The binder in this study, a nanobody, covers a patch of dual specificity protein phosphatase 15 made of helices, loops and a short strand, where hydrophobic and charged side chains mingle. All structures are computed, and each change in binding reflects a model's judgement of the interface, not a measurement.

Target sequence: MPNHKLPGTLFQVLDGLFLGNIRDSTDKEALQANNITHILSIHDTAREALEGITYLCIQAVDTPYQNITQHFKECIHFIHRCRLDGKCCLVHCLAGVSRSVTVVVAYMMTVTELTCEEALFAVKAARSCANPNLGFQQQLQIFQVTDLTEDISKCVRIRMKLRGQVGCVTKTN

Starting nanobody, numbered sequentially along its chain: QVQLVESGGGLVQAGGSLRLSCAASGSIANADFLGWYRQAPGKQRELVAAILIGGPIIYADSVKGRFTLSRDNAKNTVYLQMNSLKPEDTAVYYCNVLLITPYWGQGTQVTVSS

Folding the sequences together gives this model.
Amino acid sequence: MPNHKLPGTLFQVLDGLFLGNIRDSTDKEALQANNITHILSIHDTAREALEGITYLCIQAVDTPYQNITQHFKECIHFIHRCRLDGKCCLVHCLAGVSRSVTVVVAYMMTVTELTCEEALFAVKAARSCANPNLGFQQQLQIFQVTDLTEDISKCVRIRMKLRGQVGCVTKTN
Amino acid sequence: QVQLVESGGGLVQAGGSLRLSCAASGSIANADFLGWYRQAPGKQRELVAAILIGGPIIYADSVKGRFTLSRDNAKNTVYLQMNSLKPEDTAVYYCNVLLITPYWGQGTQVTVSS
Repeated sequence: MPNHKLPGTLFQVLDGLFLGNIRDSTDKEALQANNITHILSIHDTAREALEGITYLCIQAVDTPYQNITQHFKECIHFIHRCRLDGKCCLVHCLAGVSRSVTVVVAYMMTVTELTCEEALFAVKAARSCANPNLGFQQQLQIFQVTDLTEDISKCVRIRMKLRGQVGCVTKTN
Repeated sequence: QVQLVESGGGLVQAGGSLRLSCAASGSIANADFLGWYRQAPGKQRELVAAILIGGPIIYADSVKGRFTLSRDNAKNTVYLQMNSLKPEDTAVYYCNVLLITPYWGQGTQVTVSS
């Protein structure tokens, strides 16, 4: 079975969803090898670095007091749209440990019914250094109980139906 | 689009065993996530066990050592072997497959009598 570990520091978390650090985000050879066409950059100087890539750039610092929840909906839609289109997305921050991991955990919690702890465990299985700061972990726990069950889940479900994607099963809850 | 059909549920005495099966109508070889959730009356649905992309398996703490999750890609089937069953394992068990989007079975009842 192909494993999640790939050349360099890129790690596949889900089919078409990768985590990495800032060097991975400009490693053209690794990006091409993994068919990455979308980059979600989340760190304090996030900007579009390469031509021919579809970007979402989010300014965020790696501190417990940074409100990262405010970006979850936008980030989740960017990732999910990319994957529904059959394309591949890299989510990265500076070190690929805290900010980018937090976004991917929020995404996994949205498309599954995993708790924050379960989703983080799954991400650590793919990228062992994954370790969101404690404030981000708290924000994920709040997201688990307040936002996930209502607005974002409805938006994802509605987009799937409107776009005619595979899957007759709707999320229940 | 993938349809999931669970089987193998039923009534069993405490200490007994059951094997749940989830047959998918399409390929599950590239699934992001394959597993089982359960929901007891009056409780929230919870993860029981899941196979992640790349092969790691997660088990809920309450079932570790008693339940074994496996897959047969040739048959597009996921199995949950449940041993040493307890009354608190009584629930509806749902198969879940993530192929970019989540697919759910209709659920199968497991009842463990004391």

We mutate only the binder, comparing each design with the best so far, the reference.

## Position 103

Is the Y103R design, altered in CDR3, predicted to bind more strongly or more weakly than the start? More weakly. Neither tyrosine nor arginine holds a steady contact, so the effect seems indirect. The pose shifts, binder Trp104 leaves target Glu113, and binder Asp32 comes close to the like charge of target Asp15.

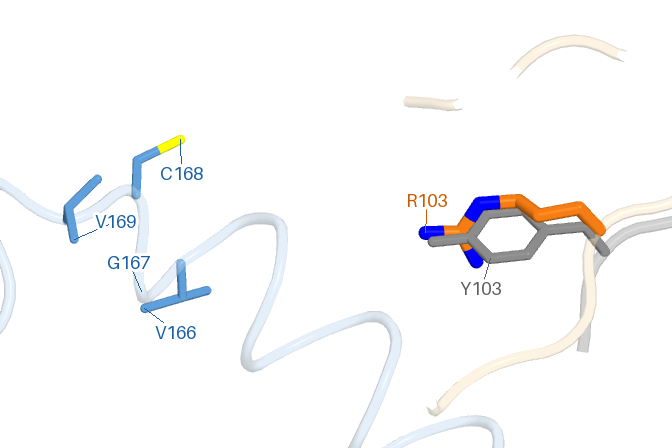
Y103R near target Val166 to Val169, with the old side chain gray, the new one orange and the target's residues blue. Each close-up shows one of several predicted models, with close polar atoms joined by dashes; a bond that most other predictions lack is treated as absent in the text.

## Position 100

Is I100Y, also in CDR3, predicted to favour binding? No, it is strongly unfavourable. Isoleucine packs against target Arg83 and Leu84, whereas the tyrosine design has no reliable pose. The ring may be too bulky for this helical surface.

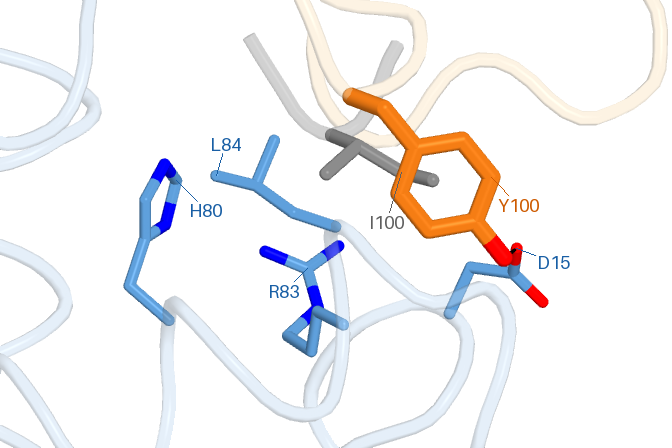
I100Y with target Asp15, His80, Arg83 and Leu84.

## Positions 52 and 100

Suppose we introduce L52F and I100E: does predicted binding drop? Yes, sharply. In the reference, CDR2's Leu52 rests on target Ala122, and Ile100 on target Arg83 and Leu84. The model cannot place the mutant with confidence, and we cannot divide the blame.

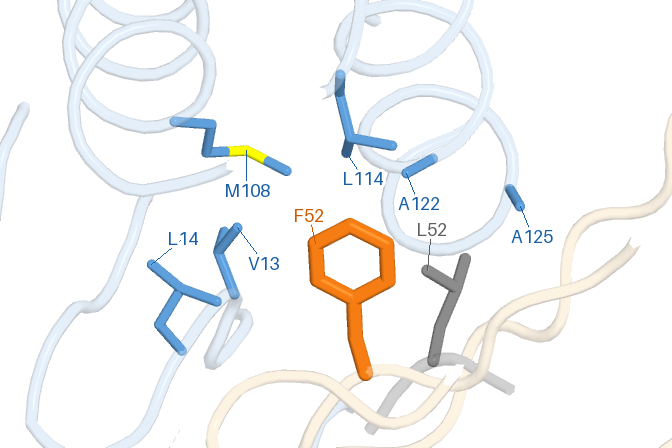
L52F with target Leu14, Leu114, Ala122 and Ala125.

## Positions 33 and 56

What do F33M and P56V do to predicted affinity? It increases. In CDR1, Met33 keeps phenylalanine's contact with target Leu114 and adds Thr112, perhaps because a flexible chain follows that loop better. In CDR2, Val56 sits on target Ala125, as proline did. Either could be responsible, and both enter the reference.

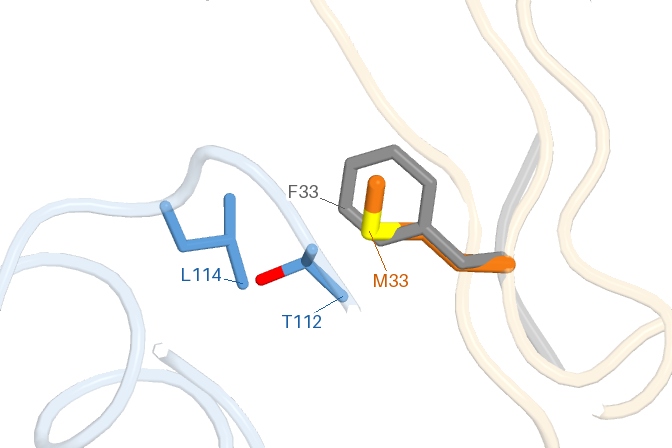
F33M with target Thr112 and Leu114.

## Positions 32 and 100

Up, down or flat: where does predicted binding go after D32E and I100E? Far down, with no dependable pose. CDR1's Asp32 normally packs on target Leu14, hydrogen-bonds to the Asp15 backbone and forms a salt bridge with Arg83. Glutamate keeps that charge but is longer, while at 100 it replaces a hydrophobic contact. Either change could do harm.

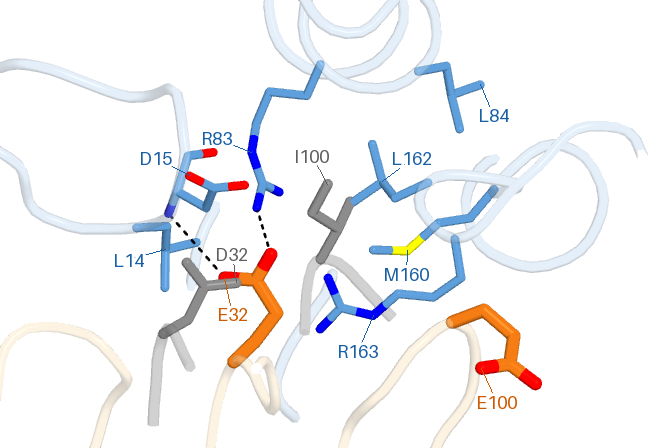
D32E and I100E with target Leu14, Asp15, Arg83 and Leu84.

## Positions 98 and 100

Is a design with L98R and I100E predicted to be stronger or weaker than the reference? Much weaker, and its placement is uncertain. CDR3's Leu98 only grazes target Val111 and Thr112, while Ile100 packs on target Arg83 and Leu84. Every I100E design so far does badly, which casts suspicion on glutamate, even beside an arginine, without clearing L98R.

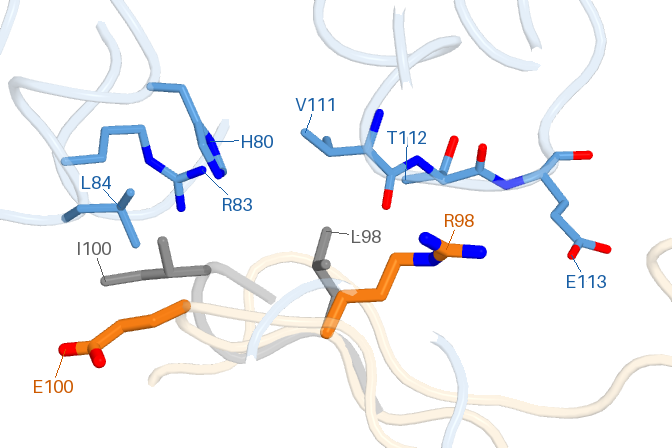
L98R and I100E laid onto the reference pose, with target Arg83, Leu84, Val111 and Thr112.

## Positions 32 and 58

Does the model see D32L with I58T as favourable for binding? No, very unfavourable, and it finds no convincing pose. Leucine cannot make Asp32's salt bridge or side-chain hydrogen bond. In CDR2, threonine offers less hydrophobic surface to target Phe121 than Ile58 does. Both are plausible causes.

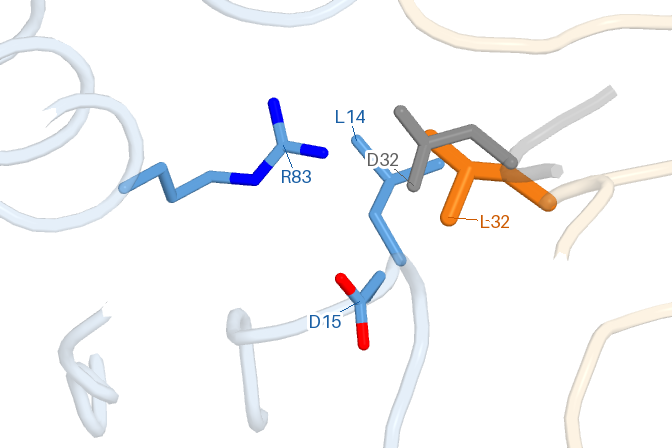
D32L with target Leu14, Asp15 and Arg83.

## Positions 58 and 101

If we make I58L and T101I, is binding predicted to fall? No, it rises. Leu58 keeps target Phe121 and adds Glu118. In CDR3, Thr101 only brushes target Leu84, but Ile101 packs along target Arg157, Ile158 and Arg159. Binder Pro102 also gains target Arg157, and binder Ile53 gains target Gln12 and Val13. Broader packing probably explains the improvement, and we carry both mutations forward.

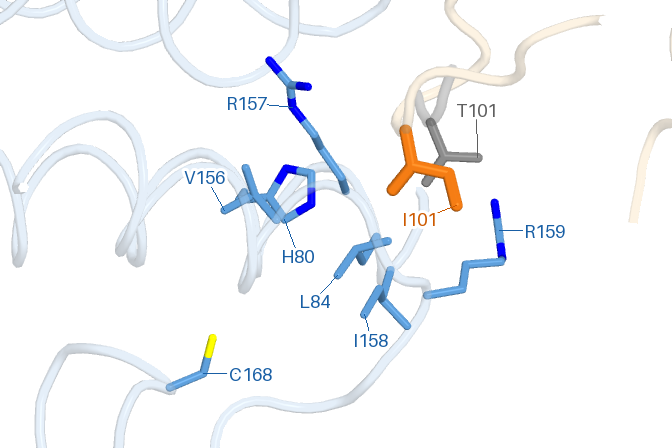
T101I with target Leu84, Arg157, Ile158 and Arg159.

## Position 53

How does I53A, in CDR2, affect predicted affinity? It decreases. Isoleucine lies along target Gln12, Val13, Leu14 and Asp15, while alanine makes no lasting contact. A methyl group seems too short to reach this strand.

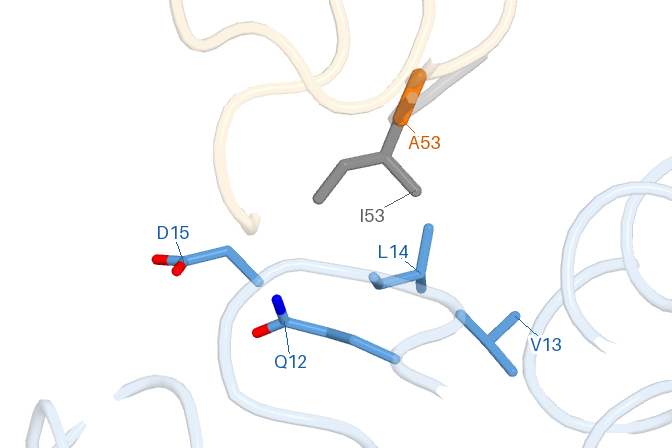
I53A with target Gln12 to Asp15.

## Positions 53 and 100

With I53L and I100V, is predicted binding up, down or flat? Flat. Leu53 keeps target Gln12 and Leu14, gives up Val13 and Asp15, and adds a backbone hydrogen bond to His4. Val100 retains target Arg83 and Leu84. Binder Leu52 gains target Phe121 as binder Val56 loses target Ala125. The exchanges appear to balance, and the reference stands.

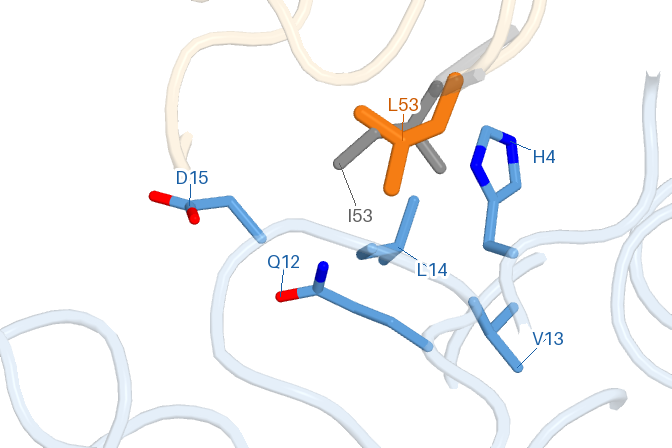
I53L with target His4 and Gln12 to Asp15.

## Position 52

Does L52F alone give a stronger or weaker predicted binder? Stronger, and it joins the reference. Phenylalanine keeps leucine's contact with target Ala122 and also reaches Leu114, while binder Val56 gains target Phe121. The ring probably fills room beside the small alanine. This points to I100E as the trouble in their earlier pairing, although the background has changed.

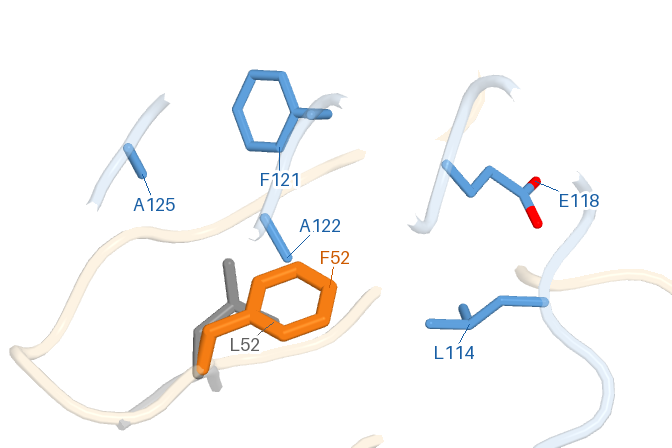
L52F with target Leu114, Phe121, Ala122 and Ala125.

## Position 32

Is D32T a favourable change for predicted binding? No, it is very harmful. Threonine touches target Leu14 and Asp15 but loses aspartate's hydrogen bond and its salt bridge to Arg83. The pose moves, and binder Met33 and Ile53 lose contacts. New backbone hydrogen bonds from binder Leu99 and Ile100 to target Arg83 do not compensate, suggesting that aspartate anchors the pose.

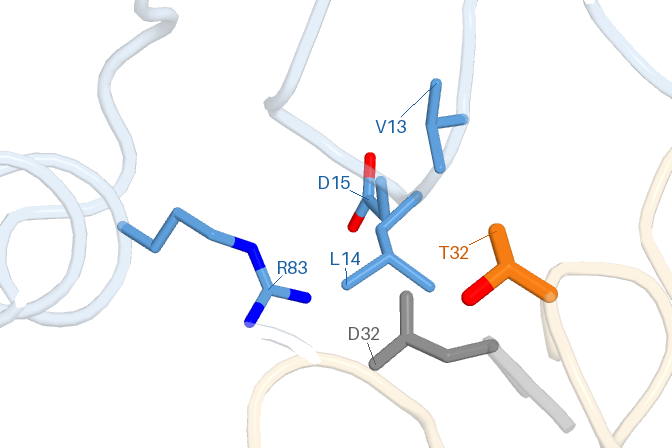
D32T with target Val13, Leu14, Asp15 and Arg83.

## Positions 32 and 58

Assume D32W and L58M: is binding expected to drop? Yes, steeply. Met58 touches target Glu118 and Phe121, as leucine does. Trp32 packs on target Val13 and Leu14 but lacks aspartate's polar bonds, making it the likelier culprit. The binder shifts, with CDR3 reaching target Met160 while binder Met33, Leu47 and Ile53 lose contacts.

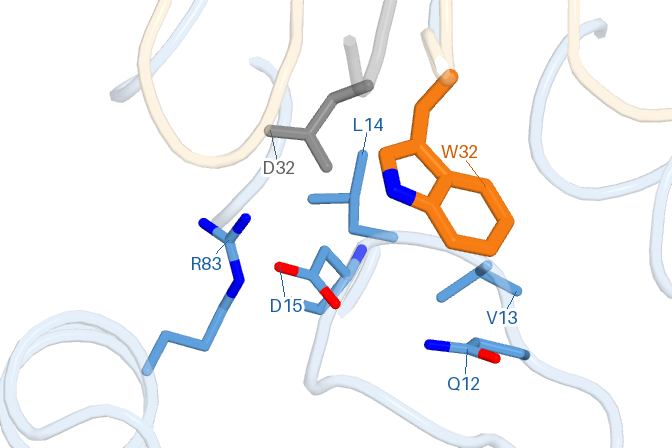
D32W with target Gln12 to Asp15 and Arg83.

## Positions 58 and 100

What effect do L58Y and I100P have on predicted affinity? They lower it. Tyr58 retains target Glu118 and Phe121, but Pro100 keeps only target Arg83, losing Leu84. Binder Met33 leaves target Thr112 and binder Leu47 leaves target Leu114, although binder Tyr37 gains a hydrogen bond to the Leu114 backbone. Proline's short, rigid ring may fit poorly, but tyrosine could contribute too.

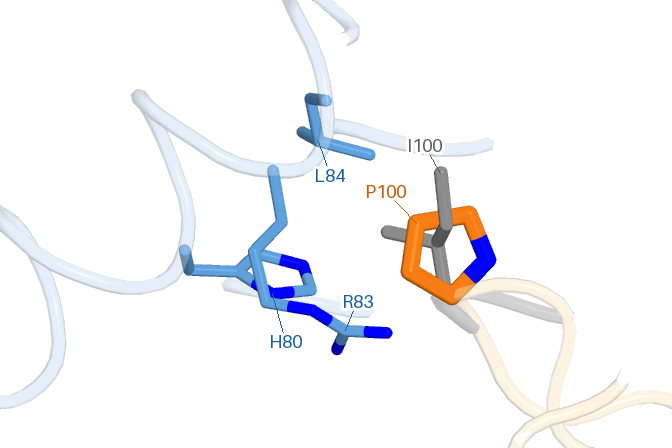
I100P with target His80, Arg83 and Leu84.

## Position 100

Does I100V alone move predicted binding up, down or neither? Neither, so the reference stays. Valine packs on target Arg83 and Leu84 just as isoleucine does, suggesting that a compact, branched hydrophobic side chain is enough.

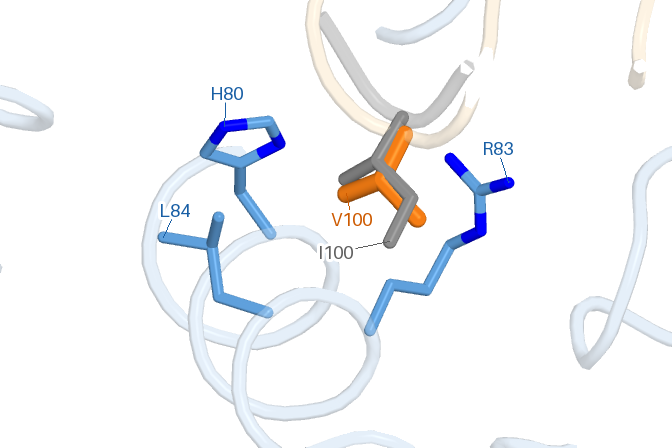
I100V with target His80, Arg83 and Leu84.

## What the target wants

The best design carries F33M, L52F, P56V, I58L and T101I. It is predicted to bind far better than the start, with a confidently modelled interface.

Its sequence: QVQLVESGGGLVQAGGSLRLSCAASGSIANADMLGWYRQAPGKQRELVAAIFIGGVILYADSVKGRFTLSRDNAKNTVYLQMNSLKPEDTAVYYCNVLLIIPYWGQGTQVTVSS

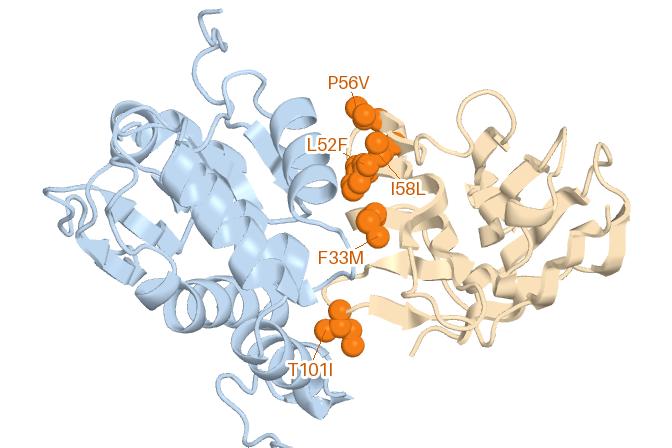
The final complex, with the target pale blue, the binder pale orange and side chains that differ from the start as orange spheres.

The predictions favour aspartate at binder position 32, bonded to target Arg83 and the Asp15 backbone. They favour isoleucine or valine at 100, against target Arg83 and Leu84, and isoleucine or perhaps leucine at 53, along the target's strand.

Across the target surface from Thr112 to Ala125, they favour hydrophobic packing by binder Met33, Phe52, Val56 and Leu58, though only Phe52's benefit is isolated. Ile101 arrives with an improvement, but in the final model it is neighbouring Pro102 that holds target Arg157. Framework residues Tyr37, Arg45 and Trp104 meet target Glu113, with Arg45 forming a salt bridge, and remain untested.

The predictions argue against replacing Asp32, shrinking Ile53 to alanine, or placing tyrosine at 100 or arginine at 103. Glutamate and proline at 100, tried only in pairs, also look best avoided.